Designing a minibinder against HypA

The target is the hydrogenase maturation factor HypA from Akkermansia.

Target sequence: MHEAGIIAGALDMARDMALRGGGSRITRLVLRIGSLSSVVPESLRFAFAALAPGTIAEGAELDIDYIEAECHCTACNAPFPFSGNGYLCPRCGEASLTLVKGRELDLKTLEWI

Starting binder: SEGEERVNAELSKMSPEEQIAYYNRLLDEALENDDDEMLGIIYLGMQPFPEALEEMLAKYRAKLAQ

The two are predicted to dock like this:
């Protein structure tokens, strides 16, 4: 289960960070998830709801910062959205495979008390 | 889609107990097939049944420990 491994890793990292910071309870985690990460946000919420009880993160909020993939058009020097076969710049029609965001999968923010 | 609307219509005809049983079957299948997308569907569909959802989450947790 890919999502369970992601949540377990995030909980381990968050626990270590909170304890080193002198905290006793995690109140909020923010994960960055790119649209091209192959990760389903609602499945992460299922896994978090299952794995957080009994840990320092019990009852914590899980927020997901979902990041839509974007490409860079060199001719226009501007970003444009990536959507399936949408690597063609909508302004000039030039193809771009330069991805500037959309593959994120990390712990963005941690809050504890 | 017409397929999703028909599934939703059939679900709305089910009793809460029947809906919970349906989602439990989906969870068993998701665990057998490593189908992470199905977990999201289950999570959203079980929102009206928070106590039964807690039981499903415990079942998932227990399966992961094996």
């Amino acid at each position: 289960m890919h999502e369970a491994g992601i949540i377990a890793g995030a909980l381990d990292m968050a626990r270590d960070m909170a304890l080193r910071g002198g905290g006793s309870r995690i109140t909020r985690l923010v994960l960055r998830i790119g649209s091209l990460s192959s990760v389903v946000p609602e499945s992460l919420r299922f896994a978090f709801a299952a794995l957080a009880p009994g840990t320092i993160a019990e009852g914590a909020e899980l927020d997901i910062d979902y990041i839509e993939a974007e490409c860079h058009c060199t001719a226009c020097n501007a970003p444009f959205p990536f959507s399936g076969n949408g690597y063609l710049c909508p302004r000039c029609g030039e193809a771009s495979l330069t991805l500037v965001k959309g593959r994120e999968l990390d712990l963005k923010t941690l809050e504890w008390i | 889609s017409e397929g999703e609307e028909r599934v939703n219509a059939e679900l709305s005809k089910m009793s809460p107990e029947e809906q919970i049983a349906y989602y439990n079957r989906l969870l068993d299948e998701a665990l057998e097939n490593d189908d992470d997308e199905m977990l999201g569907i289950i999570y959203l569909g079980m929102q009206p049944f928070p106590e039964a959802l807690e039981e499903m989450l415990a079942k998932y947790r227990a399966k992961l420990a094996q």

None of these binders has been made or tested, so every structure and binding effect here is a prediction.

Round 1. We begin with D to K at position 36, in the binder's third helix, and predicted affinity decreases. The aspartate lies against target M1 and E3, hydrogen bonds to the backbone of target H2, and bonds through its own backbone to target S43. Lysine might seem a better neighbour for the acidic E3, yet the variant cannot be placed reliably. The short side chain's fit may matter more than its charge.

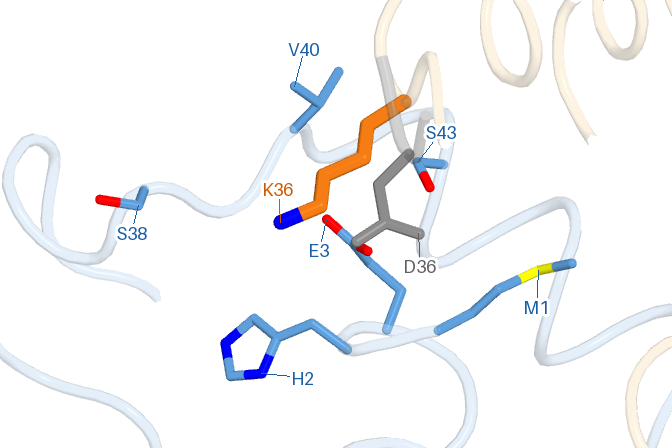
D to K at position 36, with the old side chain gray, the new one orange, and target residues, including M1, H2, E3 and S43, blue. These views use one predicted model apiece and draw its polar contacts as dashes; a bond that most other predictions lack is treated as absent in the text.

Round 2. With Y to E at position 43, in the same helix, the design is expected to be a weaker binder. The tyrosine rests against target R45 and F46. Glutamate could in principle pair with that arginine, but no convincing complex emerges, suggesting that a charge cannot substitute for tyrosine's particular fit.

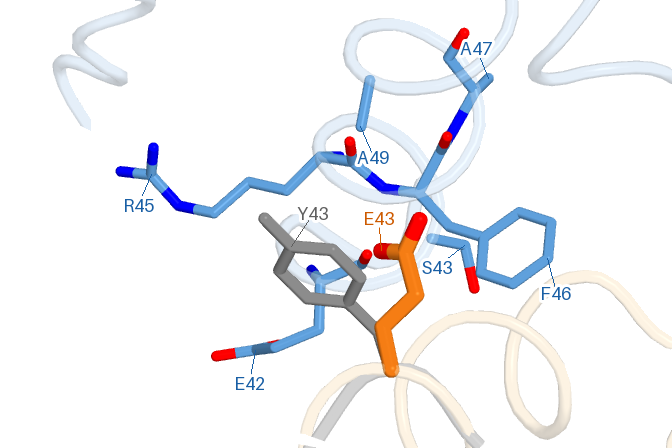
Y to E at position 43, laid onto the earlier pose near target R45, F46 and A49.

Round 3. A to G at position 30, in the second helix, leaves predicted affinity about the same. The alanine only grazes target M1, and glycine makes no lasting contact. Elsewhere, binder D36 gains a hydrogen bond to the backbone of target E3 and binder L64 meets target L51, while binder E37 leaves target V40. These shifts may balance out, and the alanine stays.

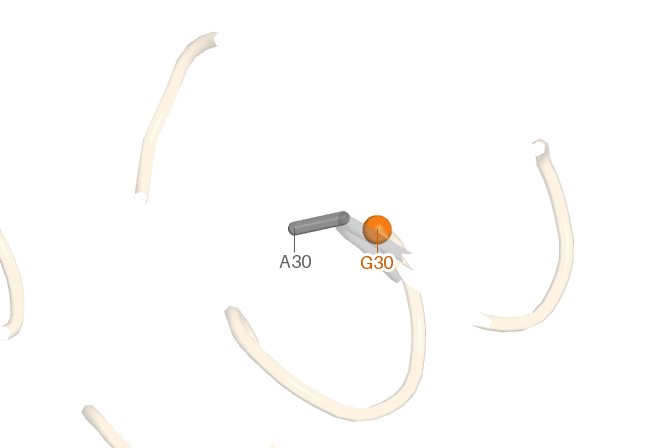
A to G at position 30, with no target residue near enough to draw.

Round 4. At the same site, A to K at position 30 decreases predicted affinity. Where alanine brushed target M1, there is now a long, charged side chain, and the binder's placement becomes uncertain. Since glycine is tolerated, this spot may simply suit small residues.

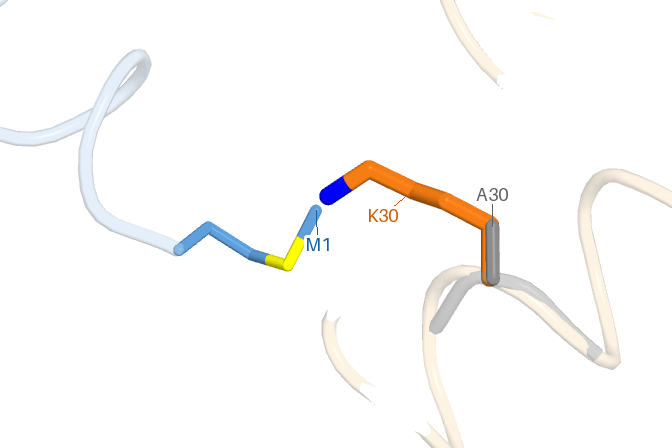
A to K at position 30, laid onto the earlier pose beside target M1.

Round 5. Next comes Y to W at position 60, in the fourth helix, which is expected to give a weaker binder. The tyrosine sits in a nonpolar patch formed by target M1, F46, A47 and A50. Tryptophan yields no dependable binding arrangement, perhaps because its larger double ring does not fit that space.

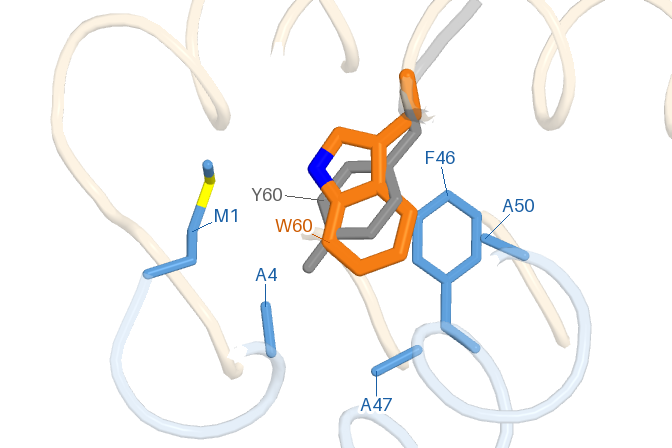
Y to W at position 60, with target M1, A4, F46, A47 and A50.

Round 6. Predicted affinity decreases with Y to D at position 43. The ring that covered target R45 and F46 is gone, and the model cannot settle on a complex. Like glutamate, aspartate probably offers too little of tyrosine's shape and reach.

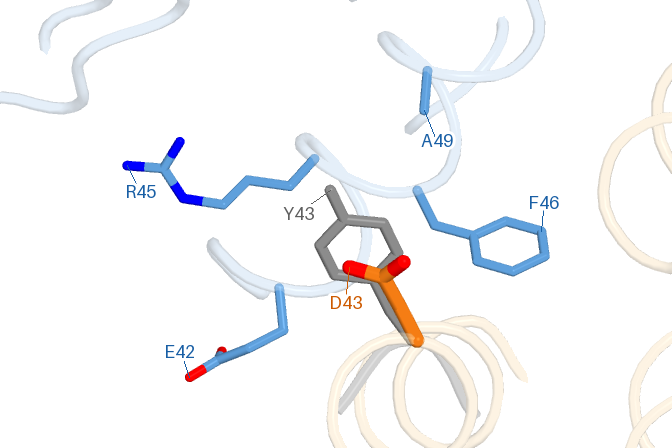
Y to D at position 43, with target E42, R45, F46 and A49.

Round 7. Now we take Y to L at position 23, in the second helix, and predicted affinity increases greatly. Neither residue holds a contact with the target, so the effect appears indirect. Binder D36 now packs against target S43 and trades its backbone hydrogen bond to that serine for a side-chain one, while binder Y60 reaches target A4. Binder E37 parts from target V40, and binder L39 from target S43. Leucine may let the binder's helices sit together better, though the contacts alone do not explain so large a gain. This variant becomes the running best.

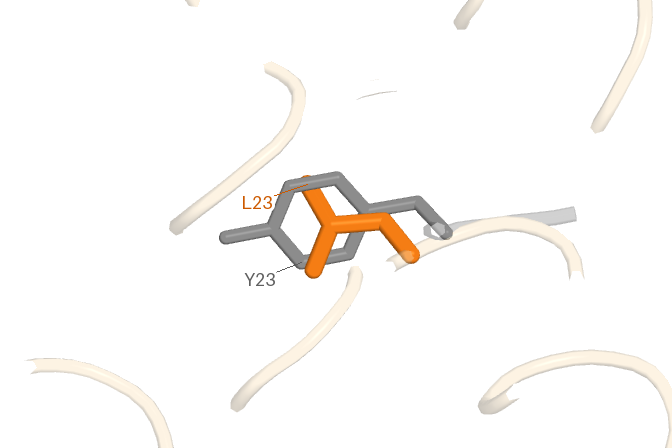
Y to L at position 23, with no target residue close enough to show.

Round 8. Building on binder L23, R to I at position 61 is expected to make a much weaker binder. This fourth-helix arginine lies against target A50 and hydrogen bonds to its backbone. Isoleucine's short, branched side chain cannot donate such a bond, which may be why no clear binding mode appears.

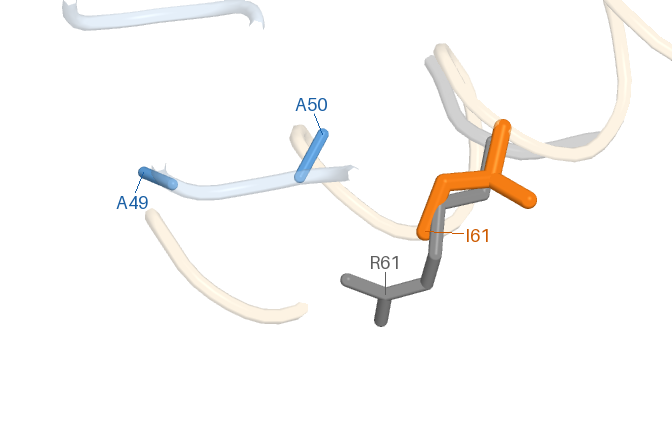
R to I at position 61, with target A49 and A50.

Round 9. Y to F at position 43 decreases predicted affinity sharply. In the running best, the tyrosine contacts target R45, F46 and A49, whereas phenylalanine is modelled against different target residues, Y87 and L97. Binder D36 also loses its hydrogen bond and packing with target S43, and binder L57 loses target A50. Only a hydroxyl has been removed, so that group seems to help set the binding arrangement, although no hydrogen bond from it to the target is seen.

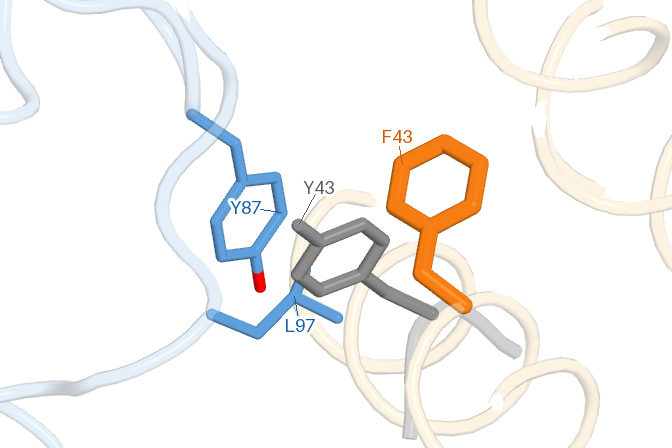
Y to F at position 43, with the old binder laid onto the new pose near target Y87 and L97.

Round 10. For R to H at position 61, we expect a far weaker binder. Arginine's packing and hydrogen bond at target A50 give way to an uncertain complex. Histidine can donate hydrogen bonds, but like isoleucine it may lack the reach needed here.

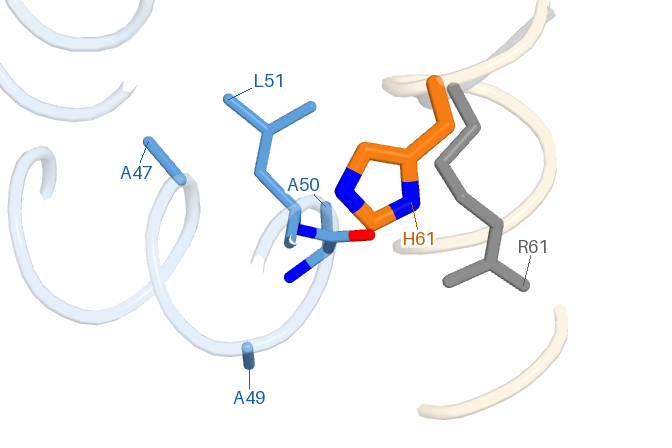
R to H at position 61, laid onto the earlier pose near target A47, A49, A50 and L51.

Round 11. In the third helix, G to H at position 40 brings a large decrease in predicted affinity. The glycine just skims target E42 and S43, and with histidine the binder finds no reliable seat. A ring here probably crowds the target where the two helices come close.

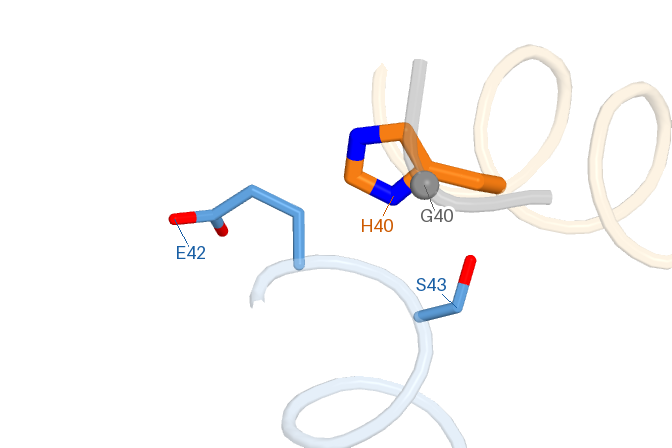
G to H at position 40, with target E42 and S43.

Round 12. One residue earlier, L to P at position 39 is expected to produce a much weaker binder. Leucine makes nonpolar contacts with target M1 and F46, while the proline variant has no trustworthy placement. Proline lacks the backbone hydrogen that a helix uses for bonding, so it may distort the third helix as well as shrink the contact surface.

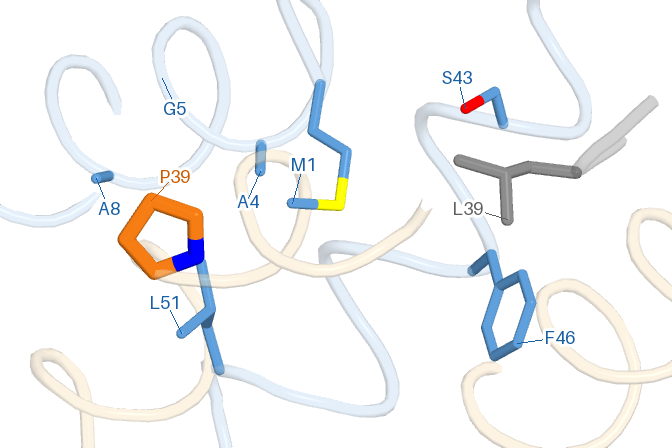
L to P at position 39, laid onto the earlier pose near target M1, S43 and F46.

Round 13. With Y to N at position 43, predicted affinity decreases greatly. No well-defined interface replaces the tyrosine's contacts with target R45, F46 and A49. Taken with the phenylalanine result, this suggests that neither a polar group nor a ring is enough alone.

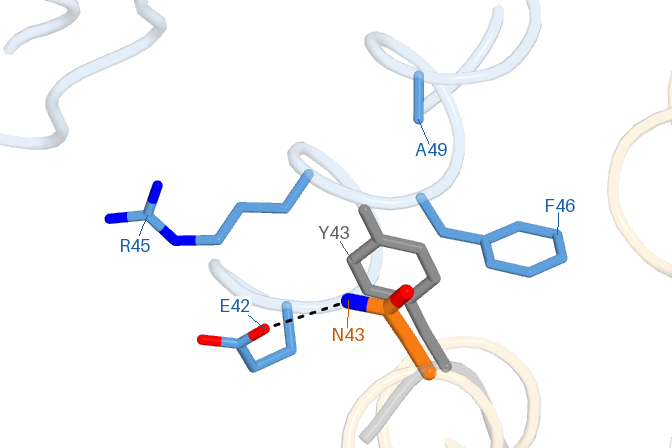
Y to N at position 43, with target E42, R45, F46 and A49.

Round 14. Near the end of the fourth helix, K to T at position 63 gives what is expected to be a far weaker binder. The lysine leans on target M1, and threonine leaves the complex unresolved. Threonine is shorter and less suited to helices, which may contribute, but that single contact hardly accounts for the size of the drop.

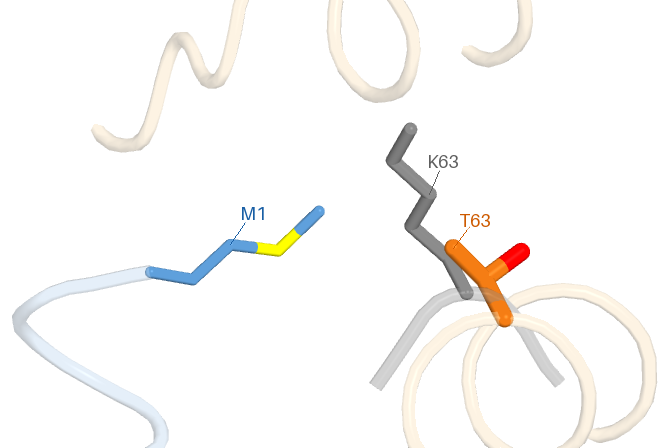
K to T at position 63, with target M1.

Round 15. Y to V at position 43 decreases predicted affinity steeply. Valine is nonpolar but probably too small to span target R45, F46 and A49 as tyrosine does, and the variant has no convincing bound position.

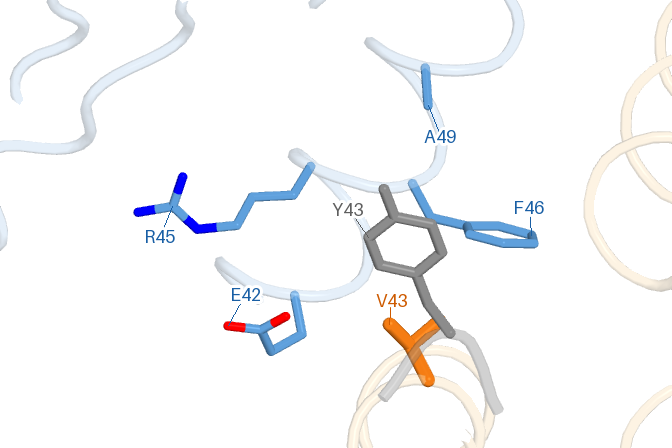
Y to V at position 43, with target E42, R45, F46 and A49.

Round 16. With L to A at position 57, in the fourth helix, the design is expected to be a stronger binder. Leucine touches target F46, A49 and A50, and alanine keeps only A49. Meanwhile, binder I42 comes onto target F46, and binder R61 moves its hydrogen bond from the backbone of target A50 to that of target P53. Binder Y43 gives up target A49, and binder Y60 gives up target A4. The smaller side chain may let its neighbours settle more favourably around target F46. This replacement joins L23 in the running best.

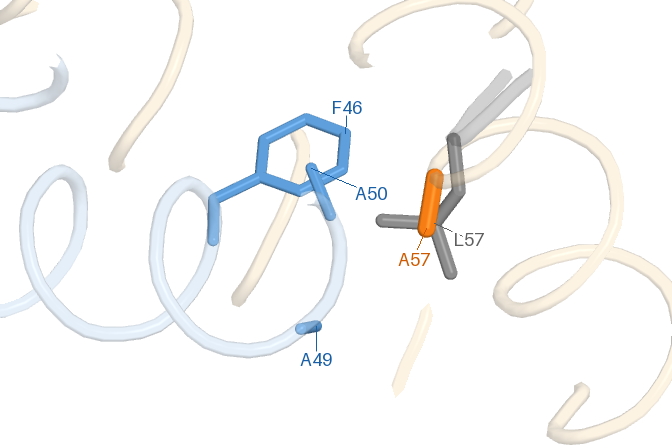
L to A at position 57, with target F46, A49 and A50.

Round 17. L to K at position 31, in the second helix, decreases predicted affinity greatly. The leucine has no persistent contact with the target, yet with lysine the binder's placement is in doubt. Direct contacts do not explain this, though a charge here might disturb the binder's own packing.

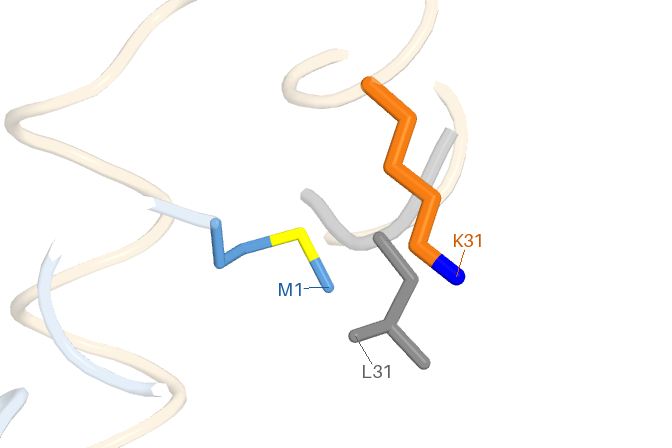
L to K at position 31, laid onto the earlier pose near target M1.

The best design overall comes from round 16 and carries Y to L at position 23 and L to A at position 57. Its interface is modelled with confidence, and it is expected to be a much stronger binder than the starting design.

Final binder: SEGEERVNAELSKMSPEEQIAYLNRLLDEALENDDDEMLGIIYLGMQPFPEALEEMAAKYRAKLAQ

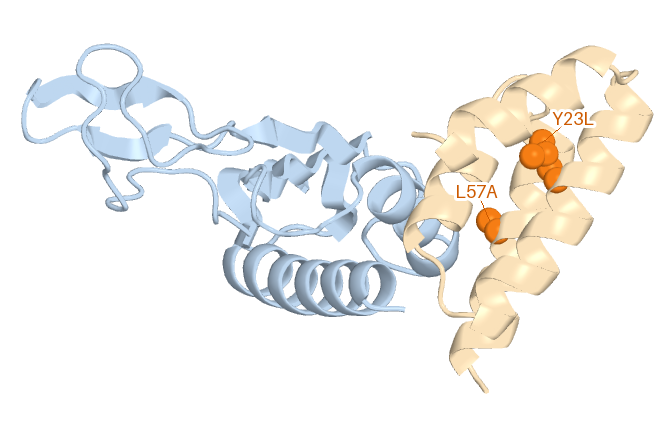
The whole final complex, with the target pale blue, the binder pale orange and the side chains that differ from the start as orange spheres.

So what does HypA want from a binder? The predictions favor a largely nonpolar cradle around target F46, built from binder L27, L39, I42, Y43, L53 and Y60. At binder position 43, tyrosine outperforms every alternative tried, even phenylalanine. At position 60, which also covers target A47 and A50, it does better than tryptophan.

Around that centre, the predictions favor aspartate at binder position 36, hydrogen bonding to target S43 despite the nearby target E3, and a long arginine at 61 to reach the target's backbone. Binder L44 rests on target E42 and binder L64 on target A4 and L51, though neither is varied here. Small residues suit binder positions 30, 40 and 57, and leucine suits 23 and 31, which seem to act through the binder's own fold.

The predictions argue against bulk at binder position 40, proline at 39, threonine at 63, and lysine at 30, 31 or 36. They also caution against choosing a replacement just because its charge complements a nearby target residue.